# Tuning a nanobody against peptidase S51 dipeptidase E

The starting design is a 125-residue nanobody (VHH) that sits against strands and a neighbouring helix of its target, peptidase S51 dipeptidase E from Erysipelotrichales. All structures and binding outcomes here are computed predictions, not laboratory measurements.

Target sequence: MNILLSSYDFHEEWAQDIIRPLLHQDMKVVVIPFSFDEKEVKTVDDYDQHYGVHGQHIPYILRPFHYYGIDDIEFVDYFRDDKETVQKKVMSADILFFTGGLPDQYFERLKQFELIPLIQKSSALIIGASAGAMIQFDHYHITPDDDYPEYHYQKGLGLVSGFEIEVHYCHSPVQDMGIQRVIEEKGLPTYTVANDGGILCYQDKLIPFGNAYLVNNSEDKEIFF

Starting nanobody: QVQLVESGGGVVQTGDSLMLSCTVSGHTFSSLDLGWFRQTPRKQREFVAAILSDEILRIYGNSVKGRFTVSRDNAKNMVYLRMNSLKPEDTAVYFCAVLLSTFGVISLPEDYNYWGQGTQVTVSS

In silico complex, binder last:
């Protein structure tokens, strides 16, 4: 089971009907917060400002799980946990949570700890937002933004395939051009996923929820670059 | 060959309730994922509701959420759509359908493999 989000707010009304039946209060969550930008996080002190006990992202990660009554939430620590400890934490999860940030750096850090085969074989529910959603694919497109100035494709974990997503969709021209390009180049179904939207991959079915839509695009191909 | 037959359509008043039924044959019913769609003239089929074979997930279109309920009876090979608080904009032909495709999209009519002939629901103001 895979949940593809743009934001951490899957406790809100737009997500509750899909998410609530999947979560139980006795589940163990393991957060893998390896999505951080190497330009911003160089030391363990930098890391702690993001993902330490009082890190800036922690309340936003915990809030949706606490809303569903889940209190058993453990974080993998990139700087302090050795490979064996990281792997044991990941293998203990009922839920693996993938954070937002930079998806290519995320993937390389997952490789560094030899987590990719463990994640691919895991029976855990996998929930990811932004970069954490994108890396779940076998391959995914990157629409240009401040972090990635050029359109390109990246390799992911290979947990889902056969479609593309545009995360943080807000109807921008850059996003619309990126969507049209991936449809033209790959010919795959492509979904917009706004901050209040998601896609559940369940029993080999796709269930868009909230503000997540298949692009109805054959008629919208006006201009290509 | 899967066969689907809808029933229970008719003319009702605004605020009324109505229950549609769909009988499914020609496949193991308990293994099927089932959807309800509706169509007005000149419009594409709109997703209404779906129920998966394990009955854990029931999915609703935004326009019917909180008013409609999908259910199934595996002993009778039937899927149901209970429609409450009906509005004139709910007037349509309602179809039941079966989704067999691997990676099929629950809300996408093009991914559904078998369709009923439909039943008319008309809601008077």
């Amino acid at each position: 089971m895979n949940i593809l989000l743009s934001s951490y707010d899957f406790h809100e009304e737009w997500a509750q009907d899909i998410i609530r039946p999947l979560l139980h209060q006795d589940m163990k969550v393991v957060v893998i917060p390896f999505s951080f930008d190497e330009k911003e996080v160089k030391t363990v002190d930098d890391y702690d400002q993001h993902y330490g006990v009082h890190g800036q992202h922690i309340p936003y990660i915990l809030r949706p799980f606490h809303y569903y009554g889940i209190d058993d939430i453990e974080f993998v620590d990139y700087f302090r946990d050795d490979k064996e400890t990281v792997q044991k934490k990941v293998m203990s999860a009922d839920i693996l949570f993938f954070t937002g940030g930079l998806p290519d750096q995320y993937f390389e850090r997952l490789k560094q700890f030899e987590l990719i085969p463990l994640i691919q074989k895991s029976s855990a529910l996998i929930i990811g937002a932004s970069a954490g959603a994108m890396i779940q694919f076998d391959h995914y497109h990157i629409t240009p933004d401040d972090d990635y100035p050029e359109y390109h494709y990246q390799k992911g974990l290979g947990l889902v395939s056969g479609f593309e997503i545009e995360v943080h969709y807000c109807h921008s021209p850059v996003q619309d051009m990126g969507i049209q390009r991936v449809i033209e180049e790959k010919g795959l179904p492509t979904y917009t996923v706004a901050n209040d939207g998601g896609i559940l991959c369940y029993q080999d079915k796709l269930i868009p929820f909230g503000n997540a839509y298949l692009v109805n695009n054959s008629e919208d191909k006006e201009i290509f670059f | 060959q899967v066969q689907l037959v809808e029933s229970g359509g008719g003319v009702v008043q605004t605020g009324d309730s109505l229950m549609l039924s769909c009988t499914v044959s020609g496949h193991t019913f308990s293994s099927l994922d089932l959807g309800w769609f509706r169509q007005t003239p000149r419009k594409q089929r709109e997703f209404v509701a779906a129920i998966l074979s394990d009955e854990i997930l029931r999915i609703y279109g935004n326009s019917v959420k909180g008013r409609f309920t999908v259910s199934r009876d595996n002993a009778k090979n039937m899927v149901y759509l209970r429609m409450n608080s009906l509005k004139p904009e709910d007037t349509a032909v309602y179809f039941c359908a079966v989704l067999l495709s691997t990676f099929g999209v629950i809300s996408l009519p093009e991914d559904y493999n078998y369709w009923g002939q439909g039943t008319q629901v008309t809601v008077s103001s």

Residues are numbered sequentially along each chain, not by an antibody scheme. The binder's CDR3 loop pairs backbone to backbone with the target: Phe103 hydrogen-bonds to target Asp204, and Gly104 and Ile106 to target Leu206. From CDR2, Leu52, Asp54 and Leu57 gather around target Tyr202. Binder Asp33, in CDR1, forms a salt bridge with target Lys205, and framework Lys65 forms another with target Asp17.

Each mutant is made from, and compared with, the parent sequence, meaning the best design so far.

## 1. Mutant V105T

The likely effect of V105T is that predicted binding gets neither stronger nor weaker. In CDR3, Val105 rests against target Leu206 and Pro208. The similarly sized threonine keeps the Pro208 contact, loses Leu206 and hydrogen-bonds to target Tyr191. Gain and loss may cancel, and the change is not kept.

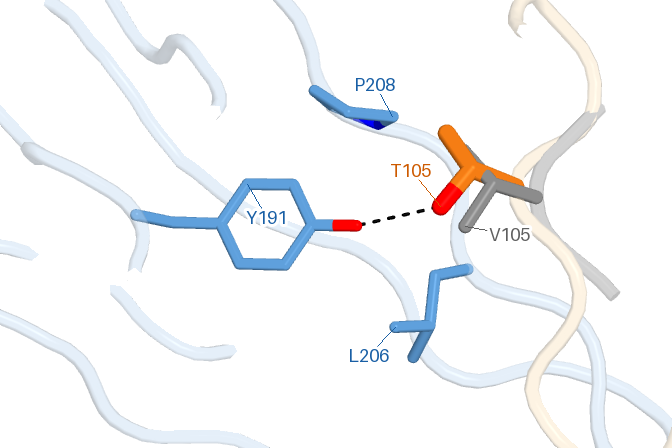
V105T beside target Tyr191, Leu206 and Pro208, with the old side chain gray, the new one orange and target residues blue. Dashes in these pictures mark polar contacts in a single prediction; the description keeps to bonds found in a majority of the models.

## 2. Mutant I56W

Consider I56W. Relative to the parent sequence, predicted affinity is lowered. Ile56, in CDR2, only grazes target Pro21 and Tyr202, and with tryptophan the binder has no reliable placement. A residue with so little contact may matter through the shape of its loop. Isoleucine stays.

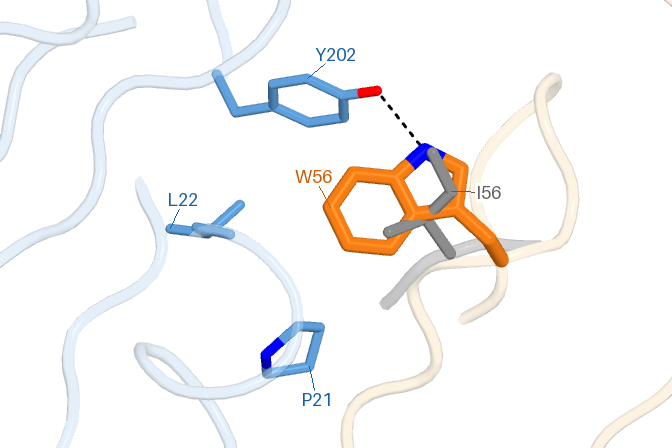
I56W beside target Pro21, Leu22 and Tyr202.

## 3. Mutant I56Y

I56Y seems to diminish computed affinity. The light touch of binder Ile56 on target Pro21 and Tyr202 again gives way to an uncertain arrangement. Large aromatic rings apparently suit this edge of the interface less well than compact, branched isoleucine, which is retained.

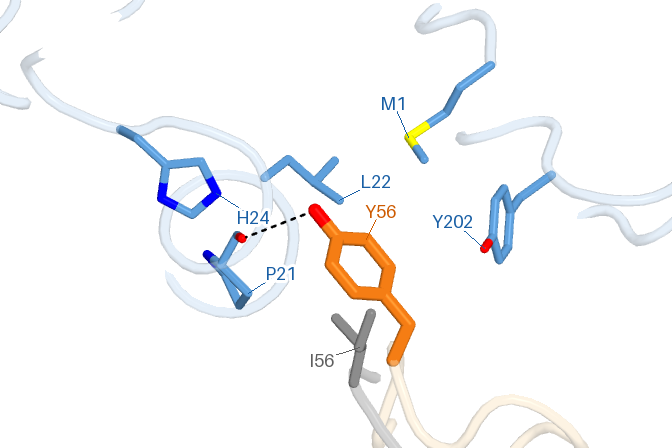
I56Y near target Pro21, Leu22, His24 and Tyr202.

## 4. Mutant I59M+L99Y+I106Y

Following I59M+L99Y+I106Y, modelled binding is greatly reduced. In the parent sequence, Ile59 of CDR2 lies against target Ile207, Leu99 of CDR3 against target Lys205, and Ile106 of CDR3 against both. The mutant yields no dependable structure of the complex. The tyrosines may crowd the target strand, but no single change can be blamed, and all are dropped.

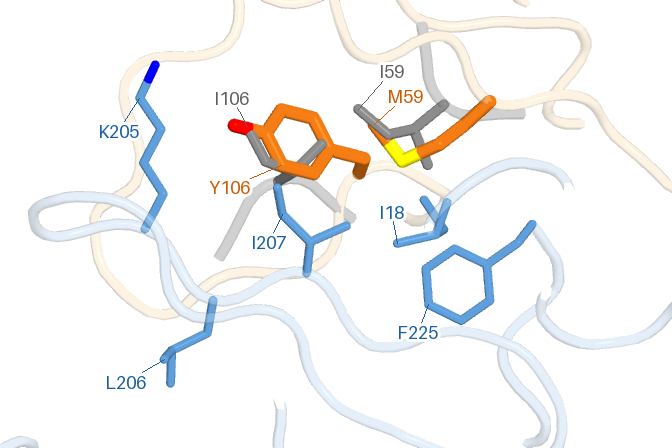
I106Y and I59M with target Ile18, Lys205, Leu206, Ile207 and Phe225.

## 5. Mutant L57F+F103L+G104S

The predicted affinity of L57F+F103L+G104S probably sinks below that of the parent sequence. Binder Leu57 originally meets target Pro21, Leu22 and Tyr202, while binder Phe103 and Gly104 bond to the target backbone. The mutant's position is too uncertain to show which change is responsible, and the set is discarded.

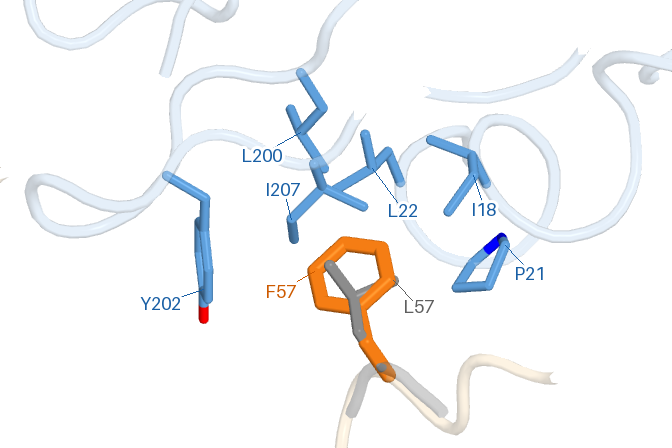
L57F among target Ile18, Pro21, Leu22, Leu200, Tyr202 and Ile207.

## 6. Mutant T102H

The likely effect of T102H is to leave computed binding about where it was. Thr102, in CDR3, leans on target Asp204, and histidine keeps that contact while adding a hydrogen bond. Such a bond may barely repay the cost of stripping water from its partners. Threonine stays.

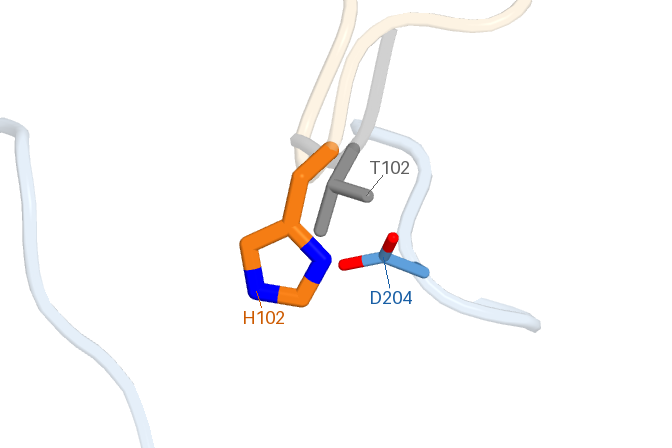
T102H next to target Asp204.

## 7. Mutant I56V+V105N+I106L

Consider I56V+V105N+I106L, for which expected affinity is sharply lowered. Binder Ile56 is peripheral, but Val105 and Ile106 lie along the target stretch from Lys205 to Pro208. The mutant cannot be placed with confidence. Asparagine and leucine lack the beta-branching that favors an extended backbone, so CDR3 may pair less readily, although the changes are not separated. None is kept.

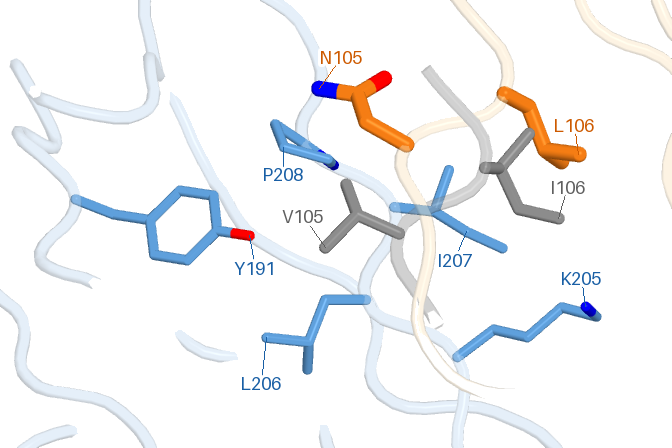
V105N and I106L with target Tyr191 and Lys205 through Pro208.

## 8. Mutant D54T+S101I+L108P

D54T+S101I+L108P seems to diminish predicted affinity severely. Binder Asp54 hydrogen-bonds to target Tyr202 and Gln203. In CDR3, Ser101 only brushes target Asp204 and Lys205, as Leu108 does target Leu214. No trustworthy binding mode emerges for the mutant. Losing the aspartate's bonds or constraining the loop with proline could each be responsible, and the parent sequence stands.

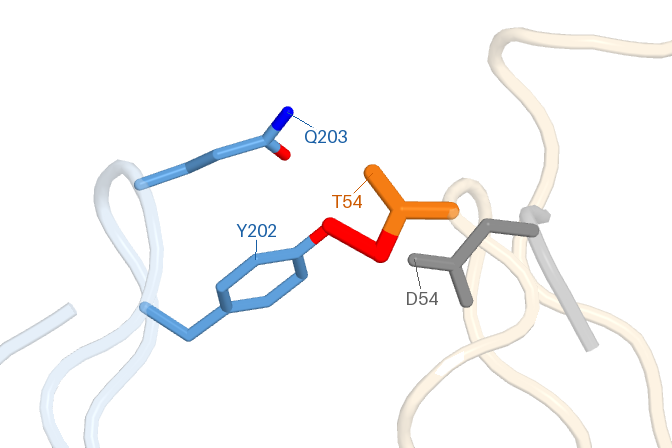
D54T beside target Tyr202 and Gln203.

## 9. Mutant L52Q

Following L52Q, predicted binding is reduced. Leu52, in CDR2, presses against target Tyr202, whereas glutamine leaves the complex poorly defined. A polar amide is probably a poor substitute for a nonpolar surface beside this aromatic residue. The change is dropped.

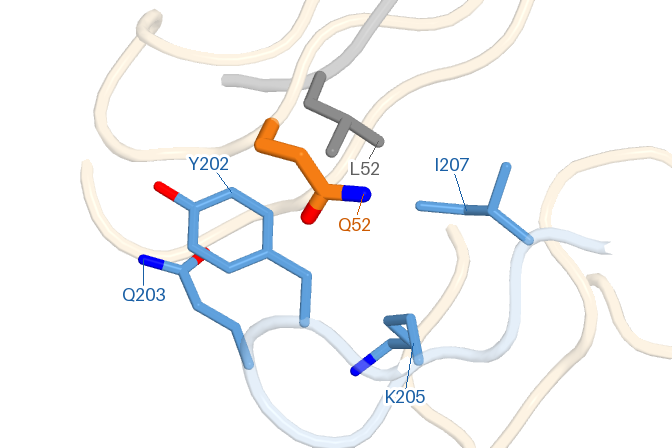
L52Q with target Tyr202, Gln203, Lys205 and Ile207.

## 10. Mutant F103L

The F103L mutant's predicted affinity rises far above that of the parent sequence. Binder Phe103 lies against the charged target residue Asp204. Leucine preserves the backbone hydrogen bond to Asp204 but settles against target Gly162, Phe163 and Leu206. The smaller side chain apparently fits a nonpolar recess that the ring does not occupy.

F103L is carried forward. It also appears in mutant 5, so the loss there presumably comes from L57F, G104S or the combination. A useful change can be hidden by its companions.

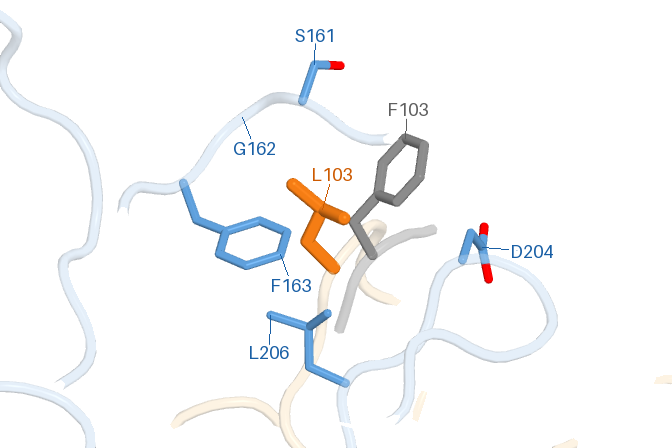
F103L among target Ser161, Gly162, Phe163, Asp204 and Leu206.

## 11. Mutant L52M

The likely effect of L52M is that modelled binding gets stronger. Methionine keeps leucine's contact with target Tyr202 and also reaches target Lys205. Taken with the glutamine result, this suggests that reach and flexibility help here provided the side chain stays nonpolar. L52M joins F103L in the parent sequence.

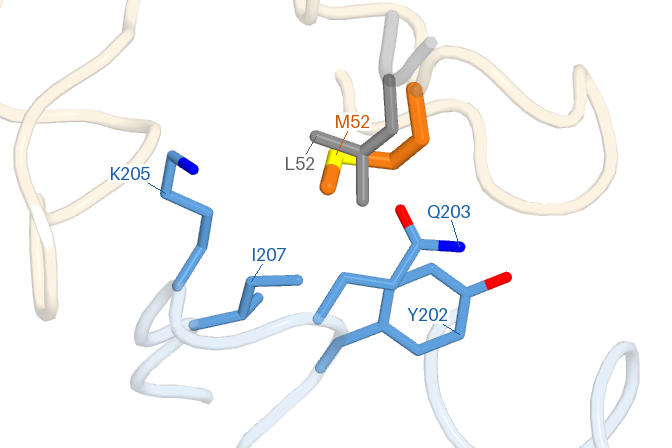
L52M with target Tyr202, Gln203, Lys205 and Ile207.

## 12. Mutant S101K+V105T+L108I

Consider S101K+V105T+L108I. Relative to the parent sequence, predicted affinity is raised. Binder Lys101, like the serine, hardly meets target Asp204 and Lys205. Binder Val105, which in the current parent touches target Tyr191, Pro208 and Phe225, becomes a threonine that hydrogen-bonds to Tyr191 and stays on Pro208. At binder position 108, contact moves from target Ile223 and Phe225 to Leu214.

V105T alone is neutral in the starting background, and the gain here cannot be assigned to any one change. All three are carried forward.

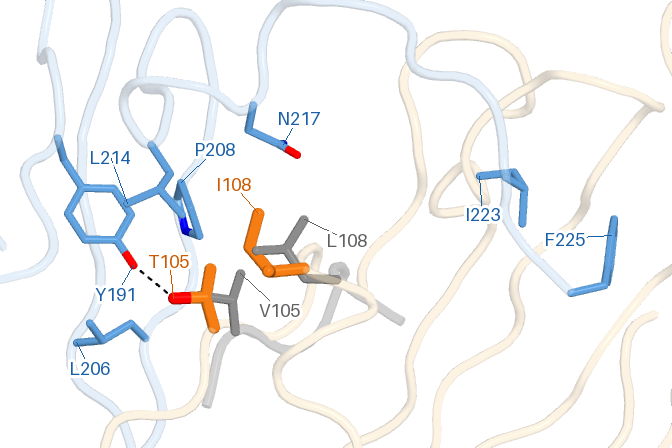
V105T and L108I with target Tyr191, Pro208, Leu214, Ile223 and Phe225.

## 13. Mutant I56E

I56E seems to diminish computed affinity greatly. Glutamate skims target Pro21 and Tyr202 just as isoleucine does, so the contacts do not explain the loss. With the aromatic replacements, it hints that binder Ile56 supports the conformation of CDR2. The change is not kept.

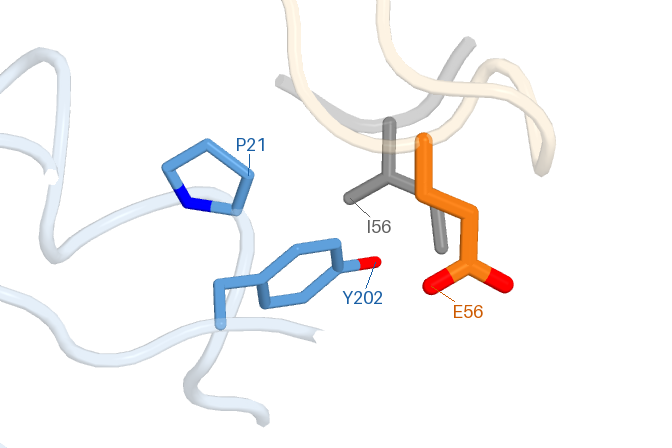
I56E beside target Pro21 and Tyr202.

## 14. Mutant S53A+L57F+L103P

Following S53A+L57F+L103P, predicted binding is much reduced. In CDR2, Ala53 loses serine's faint contact with target Gln203, and Phe57 leaves target Pro21 and Tyr202 for Ile18, Leu22 and Leu200. Binder Pro103 still touches target Gly162 and Leu206 but loses the backbone bond to Asp204, consistent with proline having no amide hydrogen.

The whole binder shifts. Its Thr102 now touches target Asp204 and its Gly104 bonds to that residue's backbone, while its Asp54 loses the hydrogen bond to target Gln203. The new contacts apparently fail to compensate, and the set is discarded.

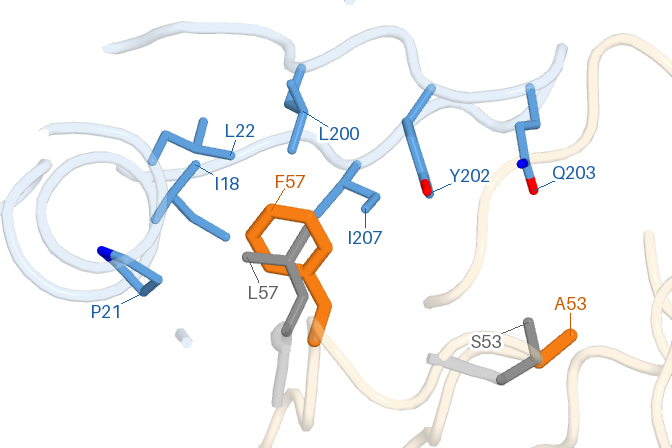
L57F and S53A with target Ile18, Pro21, Leu22, Leu200, Tyr202 and Gln203.

## 15. Mutant D54S+K101R+I106L

The expected affinity of D54S+K101R+I106L sinks far below that of the parent sequence. Binder Lys101 makes little contact, but Asp54 bonds to target Tyr202 and Gln203, and binder Ile106 pairs with target Leu206 while resting on Ile207. The mutant has no well-defined placement. Positions 54 and 106 are plausible sources of the loss, though neither is isolated. Nothing is kept.

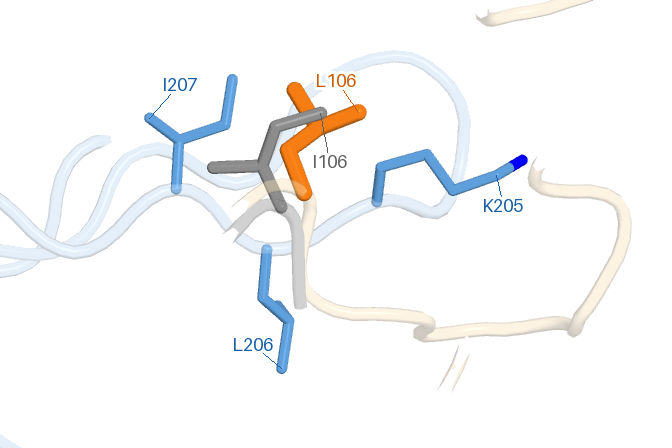
I106L against target Lys205, Leu206 and Ile207.

## 16. Mutant I56V+L103F+I106P

The likely effect of I56V+L103F+I106P is that predicted binding gets much weaker. Binder Val56 remains peripheral. Binder Phe103 keeps its backbone bond and touches target Asp204 and Leu206, but loses Gly162. Binder Pro106 stays on target Ile207 yet cannot donate a backbone hydrogen bond to Leu206.

Elsewhere, binder Thr105 gains a bond to the backbone of target Leu206, and binder Met52 loses contact with target Lys205. Reversing F103L and interrupting the backbone pairing probably both contribute. The parent sequence stands.

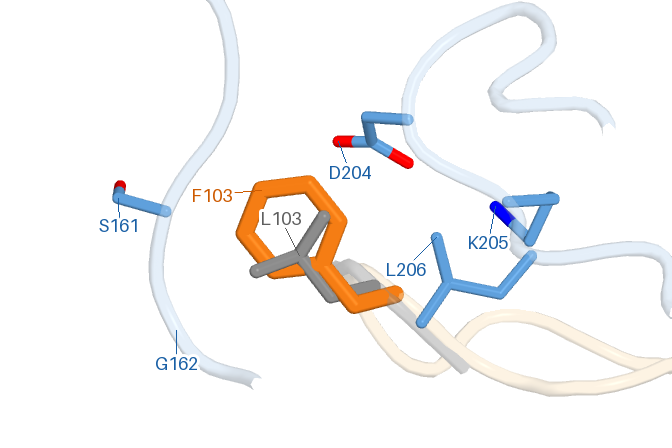
L103F among target Ser161, Gly162, Asp204, Lys205 and Leu206.

## The resulting design

The best design is mutant 12, which carries L52M+S101K+F103L+V105T+L108I relative to the start. It is predicted to bind far better than the starting nanobody, and its interface is modelled with confidence.

Final sequence: QVQLVESGGGVVQTGDSLMLSCTVSGHTFSSLDLGWFRQTPRKQREFVAAIMSDEILRIYGNSVKGRFTVSRDNAKNMVYLRMNSLKPEDTAVYFCAVLLKTLGTISIPEDYNYWGQGTQVTVSS

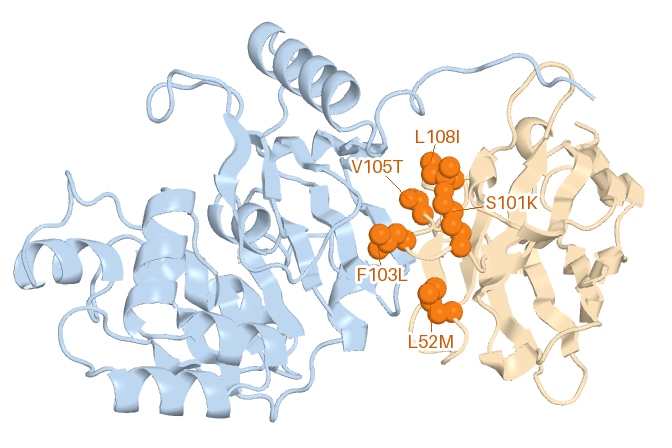
The final complex, with the target pale blue, the binder pale orange and side chains that differ from the start as orange spheres.

## What this target wants from a binder

The predictions favor a CDR3 whose residues 103, 104 and 106 pair with the backbone of target Asp204 and Leu206. The clearest side-chain gain comes from leucine in place of phenylalanine at binder position 103, against target Gly162 and Leu206. Binder position 105 accepts valine or threonine over target Pro208. The best design also sets Ile106 on target Ile207 and Ile108 on target Leu214, though neither is tested alone.

In CDR2, the predictions favor flexible, nonpolar methionine at 52, which in the final model spans target Tyr202, Lys205 and Ile207. Around it the binder retains hydrogen-bonding Asp54, aliphatic Leu57, Ile59 and Leu99, and the salt bridges from Asp33 and Lys65 to target Lys205 and Asp17.

They disfavor glutamine at binder position 52 and aromatic or acidic replacements for Ile56, despite its slight contact. On the less direct evidence of combined changes, they also argue against replacing binder Asp54 or Ile106, enlarging Leu57 to phenylalanine, or putting proline where CDR3 pairs with the target backbone.